# Fitting an antibody to a Providencia STAS domain

A tyrosine sits on a helix near the C-terminal end of our target, a STAS domain-containing protein from Providencia. With a broad aromatic ring and a hydroxyl group, it offers a partner both nonpolar surface and hydrogen bonding.

The target sequence is: MSNALTWETSANTLSISGTLGRESLMALWEKRQSLFVKIDQLDVSGLSHVDSTGLAMLVRLKGEFEKQQRPLKIVGMSDNLMTLMDLYGVGTLLLN

The starting binder is an antibody Fv, made of heavy-chain and light-chain variable domains: VH: QVQLVESGGGVVRPGRSLRLSCAASGFSFSEYAMNWVRQAPGKGLEWVAYITRSRDKKYYRDSVKGRFTISRDDSKNTLYLQMNSLRTEDTAVYYCARKDISYDSDSDDLVGMAVWGLGTTVTVSS VL: DIVMTQSPLSLSVTPGEPASISCRSSQSELDSDGYSLFDWYLQKPGHSPQLLIYLLSFRASGVPDRFSGSGSGTEYTLKISRVEAEDVGVYYCMQAGPKGLTFGQGTKLEIK

In silico complex, binder last:
Amino acid sequence: MSNALTWETSANTLSISGTLGRESLMALWEKRQSLFVKIDQLDVSGLSHVDSTGLAMLVRLKGEFEKQQRPLKIVGMSDNLMTLMDLYGVGTLLLN
Amino acid sequence: QVQLVESGGGVVRPGRSLRLSCAASGFSFSEYAMNWVRQAPGKGLEWVAYITRSRDKKYYRDSVKGRFTISRDDSKNTLYLQMNSLRTEDTAVYYCARKDISYDSDSDDLVGMAVWGLGTTVTVSS
Amino acid sequence: DIVMTQSPLSLSVTPGEPASISCRSSQSELDSDGYSLFDWYLQKPGHSPQLLIYLLSFRASGVPDRFSGSGSGTEYTLKISRVEAEDVGVYYCMQAGPKGLTFGQGTKLEIK
């Protein structure tokens, strides 16, 4: 389904797949406190679509980890997603 | 006080070159990606070029690729746009704009082009 | 060919009444790699542009809550719940995509 977002946990990595956007992100966002307790890496290689609301979620999530002085590394970005993040000025924030 | 001041605009004939400068003050310039955006007389906004904070990536609108070069000198807190082979359709007010980064989930430090200069005018005419 | 099309291009509004500006992105940008980011900007007469809404729906610092942004797919909307005299100017949508940034044509908002 084009609006579906799914995730899996393996070791310290949470992997997300599908669409990250306005219609799909709330399921993950509402559970973030419990899902990310032992997570230090978010793998986004399974995303086929990300809109502005989805990217805003990634920015806010990264900011919450930084407030807690916890590293969160986001990996698996496509070249096009990295270019988009660079153009919007959040590339350094999200990749570090 | 955060400020961006553009300079280097003028009146030139087609085919000539100009170099625009944007002097930044009141913030840590090296921490921010920077844009050039232009506006032809009576027309809308048009993005021109973008440079990342580390200077390792530069992006251009298609119509200026090969003619314009964006650069920055972080030791001088200055953004540049070298404009070669100028055309009449390049006539515009040129703004530099700082791409802000959110440091906080409360969104006080915004993501987007939140800081703009006053612009410098480039007129390309025979 | 990525195009941002605003509607209407001009809007005349009685103070206190709502206003709505739409922006449609060409489908080729949304379909290429599935990634896009979206802002709204306001340029008041005689001034530089200012950021109004970023990442679709977040208000920039100092922007009143009568401004709201929304949208999905190829269509995006800026709403002003009650227009005030200070809202006059030209509104631009902007989309960031893998090939760069694209502004819409602008919508001029005037007070009746």

Residues are numbered sequentially along each chain, without an antibody numbering scheme. Every structure here is computed, and every binding outcome is inferred from those models rather than measured.

## Variant 1

Proline goes in place of heavy-chain Ser105, leucine in place of light-chain Phe38, and asparagine in place of light-chain Phe58. Computed binding goes down relative to the starting design. Neither antibody has a reliable placement on the target, so contacts cannot explain the difference.

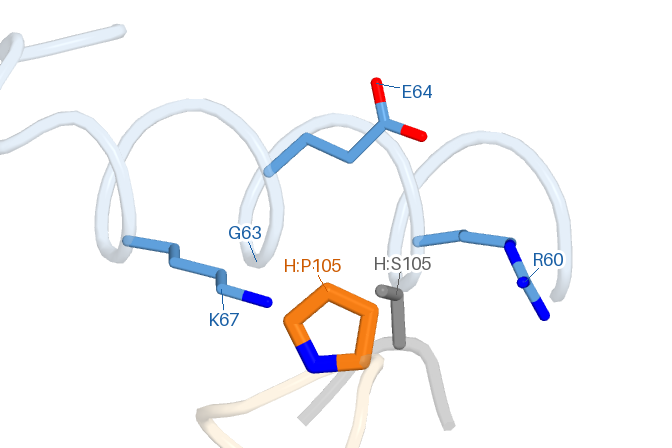
Proline in place of heavy-chain Ser105, with the old side chain gray, the new one orange, and target Arg60, Gly63, Glu64 and Lys67 blue. Throughout, dashed lines are the polar contacts of just the one model drawn; the discussion ignores those that don't recur across predictions.

## Variant 2

With isoleucine in place of heavy-chain Val111 and alanine in place of light-chain Phe58, the antibody is predicted to bind more weakly than the start. One side chain grows and the other loses its ring, but what either faces is uncertain.

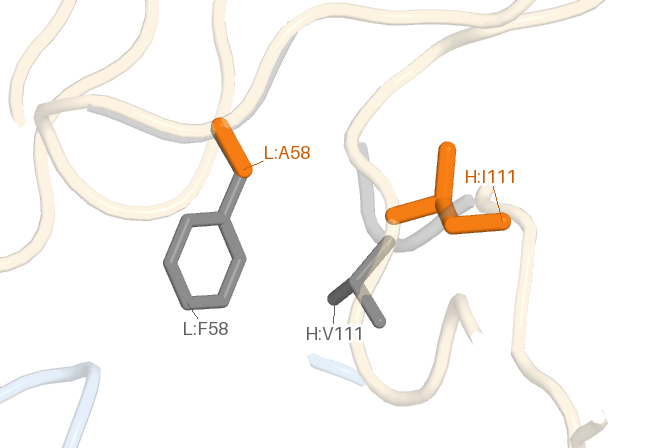
Isoleucine in place of heavy-chain Val111 and alanine in place of light-chain Phe58, with the old binder overlaid on the new pose and no target residue close enough to draw.

## Variant 3

This variant has phenylalanine in place of heavy-chain Ser105, glutamate in place of light-chain Gly34, and asparagine in place of light-chain Phe58. The combination is predicted to weaken binding. The model offers no dependable interface from which to read a cause.

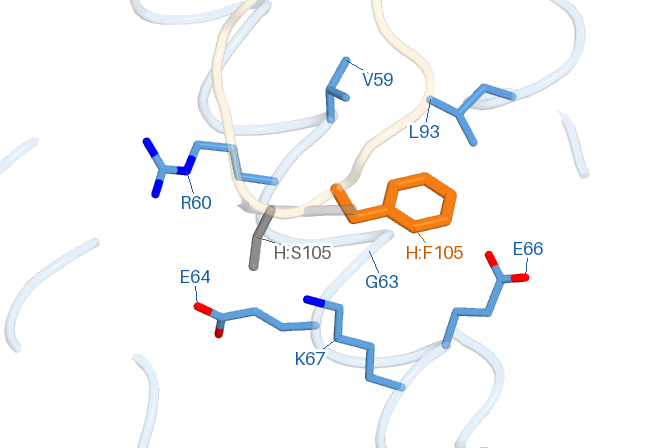
Phenylalanine in place of heavy-chain Ser105, with target residues including Arg60, Glu64 and Lys67.

## Variant 4

Arginine in place of heavy-chain Lys99 and valine in place of light-chain Leu55 are predicted to destabilize the complex. Both mutations preserve chemical character while changing shape, but the docking is too uncertain to judge their fit.

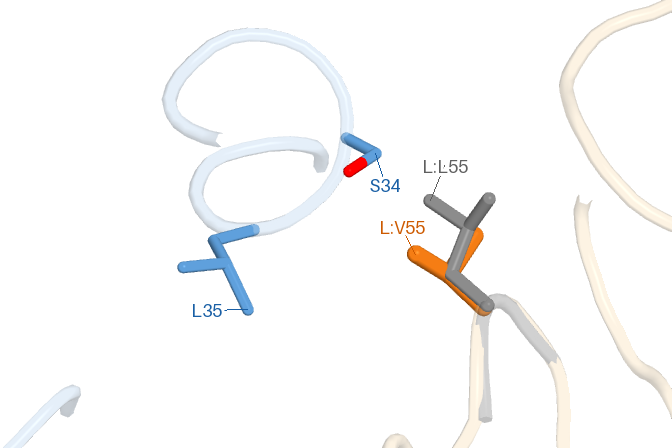
Valine in place of light-chain Leu55 near target Ser34 and Leu35, with the old binder overlaid on the new pose.

## Variant 5

Next come phenylalanine in place of heavy-chain Tyr50, leucine in place of light-chain Gly34, and lysine in place of light-chain Ser36. Computed binding falls. A hydroxyl disappears and the first light-chain loop gains bulk and charge, with no trustworthy contacts to show which matters.

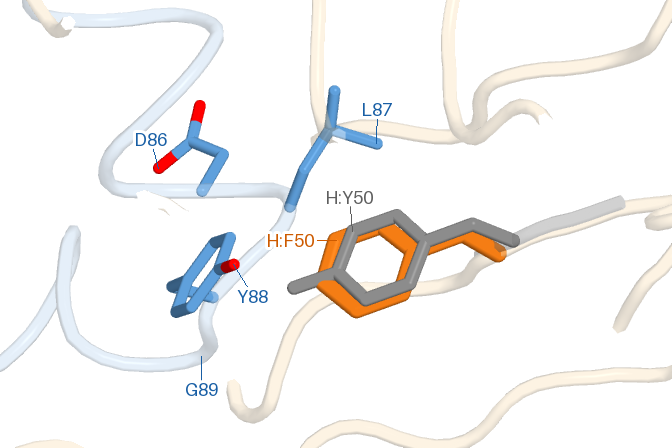
Phenylalanine in place of heavy-chain Tyr50, with target Asp86, Leu87, Tyr88 and Gly89.

## Variant 6

Glutamine in place of heavy-chain Ser107, together with phenylalanine in place of light-chain Ser36, is predicted to weaken binding. Enlarging these serines leaves the antibody's position unresolved and the loss unexplained.

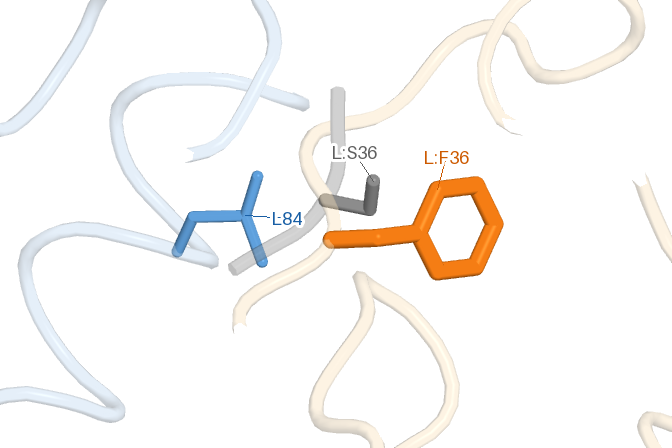
Phenylalanine in place of light-chain Ser36, with target Leu84.

## Variant 7

Here tryptophan stands in place of heavy-chain Ser102, leucine in place of light-chain Phe38, and phenylalanine in place of light-chain Gly97. Computed binding goes down. Large aromatic groups often anchor interfaces, but this set yields no credible docking arrangement.

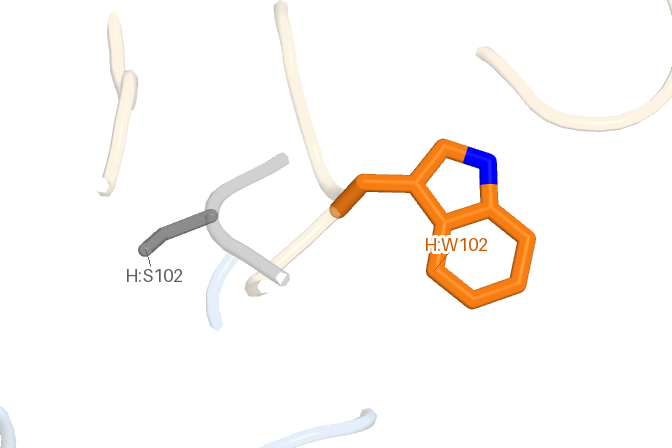
Tryptophan in place of heavy-chain Ser102, with the old binder overlaid on the new pose and no target residue close enough to draw.

## Variant 8

The light chain receives valine in place of Tyr54, a framework residue, and tryptophan in place of Leu56, in its second binding loop. The variant is predicted to bind more weakly, again without interpretable contacts. The starting sequence remains the best design so far.

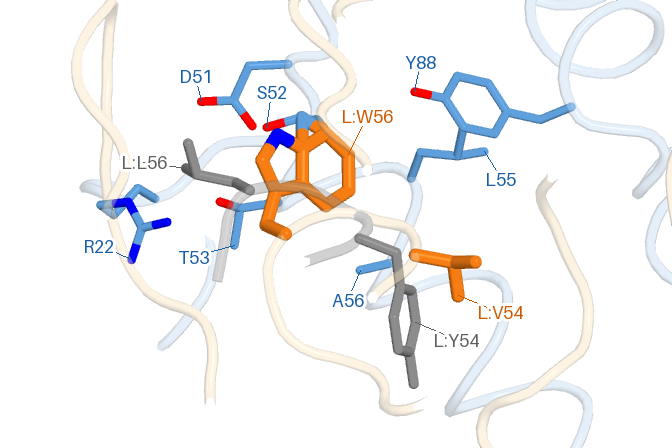
Tryptophan in place of light-chain Leu56 and valine in place of light-chain Tyr54, with target residues including Asp51, Ser52, Ala56 and Tyr88.

## Variant 9

Valine goes in place of heavy-chain Asp100 and phenylalanine in place of light-chain Leu37. Computed binding goes up sharply, and the model now places the antibody with confidence.

Light-chain Phe37, in the first binding loop (CDR-L1), lies against target Val50, Asp51, Ser52, Leu55, Leu84 and Tyr88. A flat, nonpolar ring plausibly suits this largely hydrophobic patch. Heavy-chain Val100, in the third binding loop (CDR-H3), only grazes target Tyr88 and Gly89, although removing aspartate may spare the cost of burying a charge. The earlier contacts are unknown and the mutations arrive together, so neither earns sole credit. Both are carried forward.

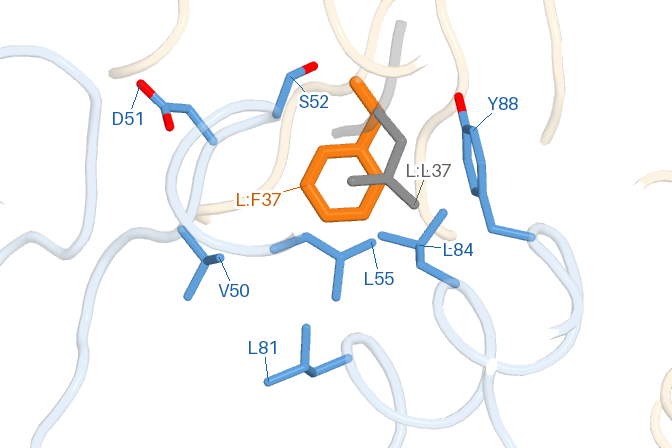
Phenylalanine in place of light-chain Leu37, with target residues including Val50, Leu55, Leu84 and Tyr88.

## Variant 10

The mutations are asparagine in place of heavy-chain Val100, glycine in place of heavy-chain Asp108, and leucine in place of light-chain Phe37. They are predicted to destabilize the complex greatly relative to variant 9, which is retained.

The leucine still meets target Ser52, Leu55, Leu84 and Tyr88 but misses Val50 and Asp51. Heavy-chain Asp108 had a backbone hydrogen bond to target Arg60 and a salt bridge with Lys67, whereas neither the glycine nor the new asparagine holds a lasting contact. Contacts also rearrange around target Asp86, which gains a salt bridge with heavy-chain Lys57. Reduced nonpolar coverage and the lost polar links could both contribute to the decline.

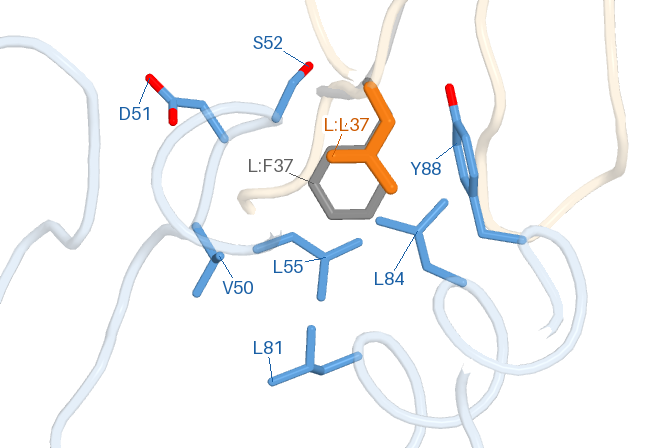
Leucine in place of light-chain Phe37, with target residues including Val50, Asp51, Leu55 and Tyr88.

## Variant 11

This variant carries proline in place of heavy-chain Ser105, asparagine in place of light-chain Phe58, and threonine in place of light-chain Gly97. It is predicted to bind more tightly than variant 9 and becomes the best design so far, with all three mutations kept.

The contacts do not explain the gain. Proline, like serine, rests against target Lys67 and makes a backbone hydrogen bond to it. Asparagine only brushes target Ala56, where phenylalanine fitted closely, and threonine skims target Leu84 as glycine did. Proline may stiffen CDR-H3 usefully, but this is conjecture. The same proline and asparagine appear in variant 1, so their value may depend on the surrounding sequence.

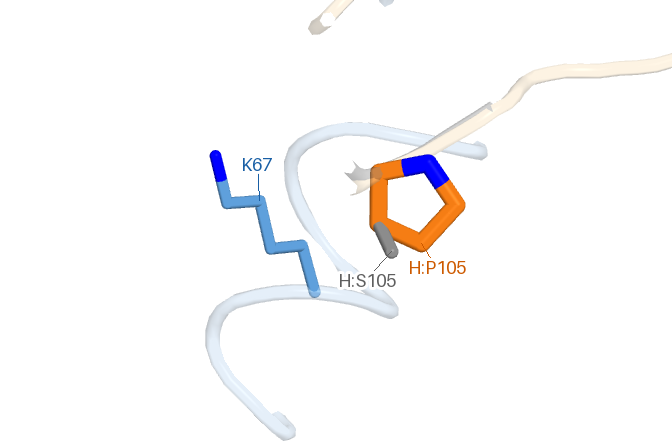
Proline in place of heavy-chain Ser105, with target Lys67.

## Variant 12

Tyrosine goes in place of heavy-chain Asp109, and histidine in place of both light-chain Glu29 and Phe37. Computed binding drops steeply against variant 11.

Previously, the aspartate formed a salt bridge with target Arg60 and the phenylalanine covered the hydrophobic patch. Tyrosine lacks the charge, while histidine is smaller and more polar than phenylalanine. Replacing the glutamate might ease repulsion from target Asp51, but any benefit is hidden. The variant has no reliable placement, so these inferences rest on the old contacts.

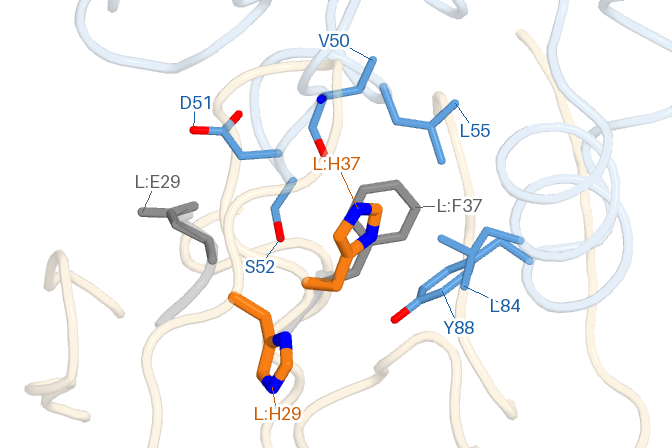
Histidine in place of light-chain Phe37 and Glu29, overlaid on the earlier design's pose, with target residues including Val50, Asp51 and Tyr88.

## Variant 13

Tryptophan in place of heavy-chain Ile101, isoleucine in place of light-chain Tyr35, and valine in place of light-chain Thr97 are predicted to weaken binding greatly.

The new isoleucine stays against target Asn80, Leu81 and Leu84 but loses tyrosine's contact with Val50 and its hydrogen bond to Ser78. This suggests that tyrosine's reach and hydroxyl matter. Tryptophan still touches target Tyr88 and Val90, but the backbone hydrogen bond with Tyr88 disappears, perhaps because the bulky ring shifts the loop. Valine, like threonine, hardly reaches target Leu84.

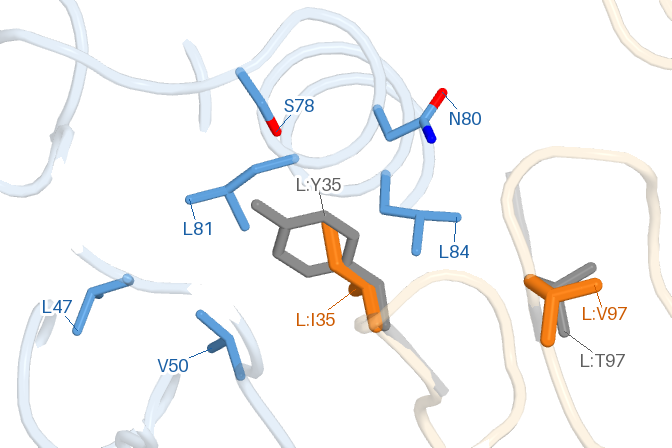
Isoleucine in place of light-chain Tyr35 and valine in place of light-chain Thr97, with target residues including Val50, Ser78, Asn80 and Leu84.

## Variant 14

With tyrosine in place of heavy-chain Asp109 and phenylalanine in place of light-chain Asp39, the antibody is predicted to bind far more weakly than variant 11.

Its position becomes uncertain, leaving only the former contacts as a guide. Light-chain Asp39 touched and hydrogen-bonded to target Tyr88, and phenylalanine's side chain cannot supply that bond. Target Arg60 also loses its salt-bridge partner. Both variants containing heavy-chain Tyr109 fare poorly, but neither tests it alone.

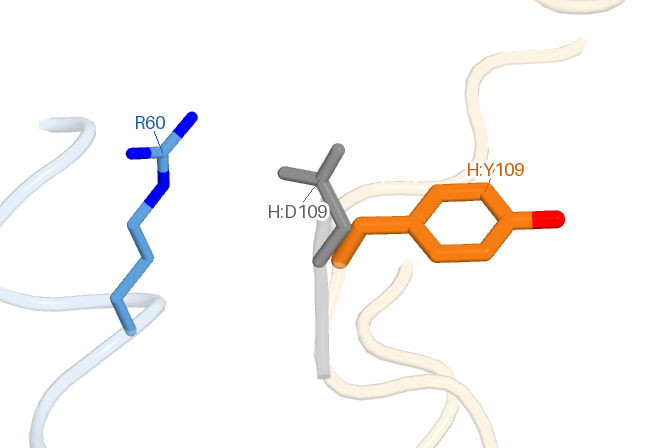
Tyrosine in place of heavy-chain Asp109, with target Arg60.

## Variant 15

Valine stands in place of heavy-chain Leu110, alanine in place of light-chain Gly34, and leucine in place of light-chain Met94. Computed binding goes down.

The shorter valine keeps target Val59 and Arg60 but loses Ala56. Glycine's backbone hydrogen bond with target Val50 gives way to a glancing contact between alanine and target His49, possibly because the loop prefers glycine's conformational freedom. Light-chain Phe37 also loses Val50, and the new leucine lacks methionine's faint contact with target Tyr88. Heavy-chain Ile101 gains target Val59 and light-chain Tyr35 gains target His49, apparently without compensating.

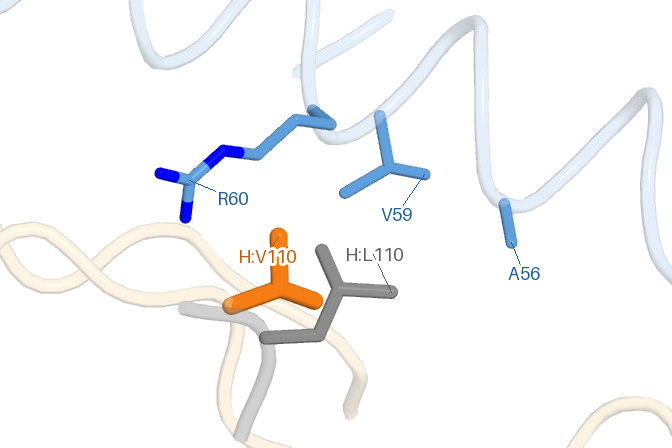
Valine in place of heavy-chain Leu110, with target Ala56, Val59 and Arg60.

## Variant 16

Phenylalanine in place of heavy-chain Val100 and glutamate in place of light-chain Ala96 are predicted to destabilize the complex severely.

Glutamate preserves alanine's contact with target Tyr88 and even adds a hydrogen bond to it. Phenylalanine, like valine, merely grazes target Tyr88 and Gly89, while heavy-chain Tyr59 loses contact with target Thr83. These changes scarcely account for so large a decline. Burying a charge or crowding the loops may cost more than the new bond repays.

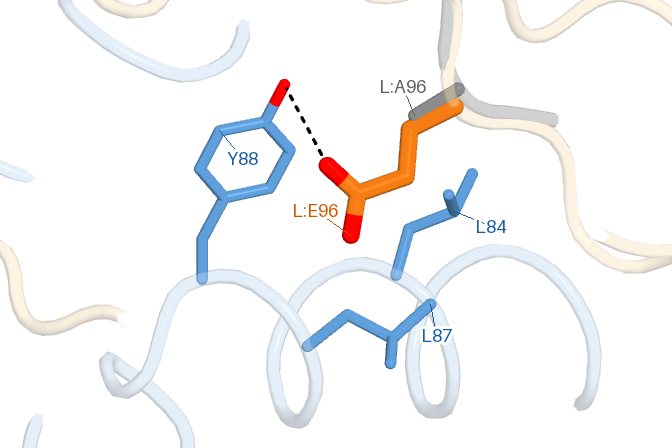
Glutamate in place of light-chain Ala96, with target Leu84, Leu87 and Tyr88.

## Variant 17

With valine in place of heavy-chain Ile101 and leucine in place of light-chain Phe38, computed binding is essentially unchanged. Neither mutation is carried forward.

Valine keeps the contacts with target Tyr88 and Val90, including the backbone hydrogen bond with Tyr88 that is lost in variant 13. A compact, branched side chain therefore seems sufficient. Leucine preserves the hydrogen bond to target Ser52, which uses the binder's backbone and so need not depend on a ring.

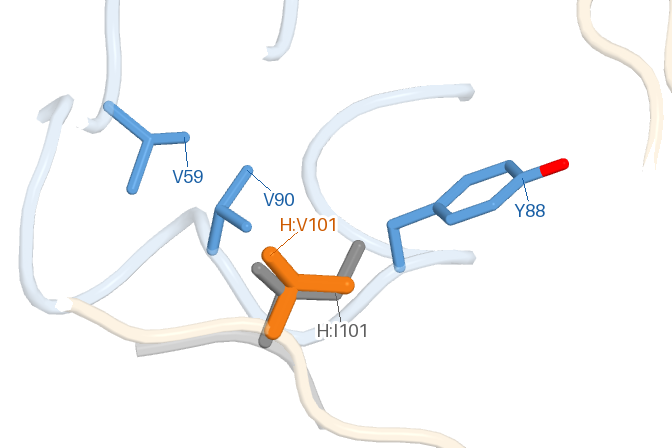
Valine in place of heavy-chain Ile101, with target Val59, Tyr88 and Val90.

## The resulting design

Variant 11 is the best overall and is predicted to bind far more tightly than the start, through a confidently modelled interface. Its new residues are heavy-chain Val100 and Pro105 and light-chain Phe37, Asn58 and Thr97.

Its sequences are: VH: QVQLVESGGGVVRPGRSLRLSCAASGFSFSEYAMNWVRQAPGKGLEWVAYITRSRDKKYYRDSVKGRFTISRDDSKNTLYLQMNSLRTEDTAVYYCARKVISYDPDSDDLVGMAVWGLGTTVTVSS VL: DIVMTQSPLSLSVTPGEPASISCRSSQSELDSDGYSFFDWYLQKPGHSPQLLIYLLSNRASGVPDRFSGSGSGTEYTLKISRVEAEDVGVYYCMQATPKGLTFGQGTKLEIK

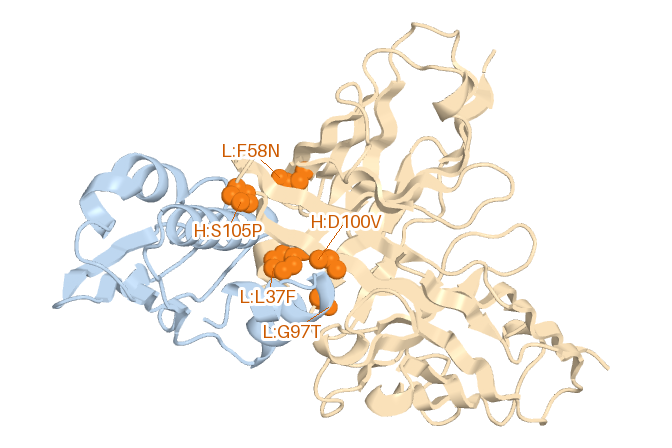
The whole complex, with the target pale blue, the binder pale orange, and side chains that differ from the start as orange spheres.

## What this target wants from a binder

The predictions favor surrounding target Tyr88 and covering the nonpolar patch beside it, though every preference is inferred from grouped mutations. On the light chain, this means an aromatic Phe37 against target Val50, Leu55 and Leu84, with Tyr35 reaching to hydrogen-bond with target Ser78. Light-chain Gly34 supplies a backbone bond, while Asp39 gives the target tyrosine a polar partner and a small Ala96 fits alongside it.

On the heavy chain, the models favor isoleucine or valine at position 101, a leucine at 110 long enough to reach target Ala56, and aspartates at 108 and 109 near target Arg60. Heavy-chain Arg53 pairs with target Asp86, and heavy-chain Tyr103 lies along the helix bearing target Arg60, although neither is tested by mutation.

The predictions disfavor combinations that shrink the light-chain aromatics at 35 and 37, remove the acidic partners of target Arg60 and Tyr88, or crowd that tyrosine with large rings at heavy-chain 100 or 101 and extra charge at light-chain 96.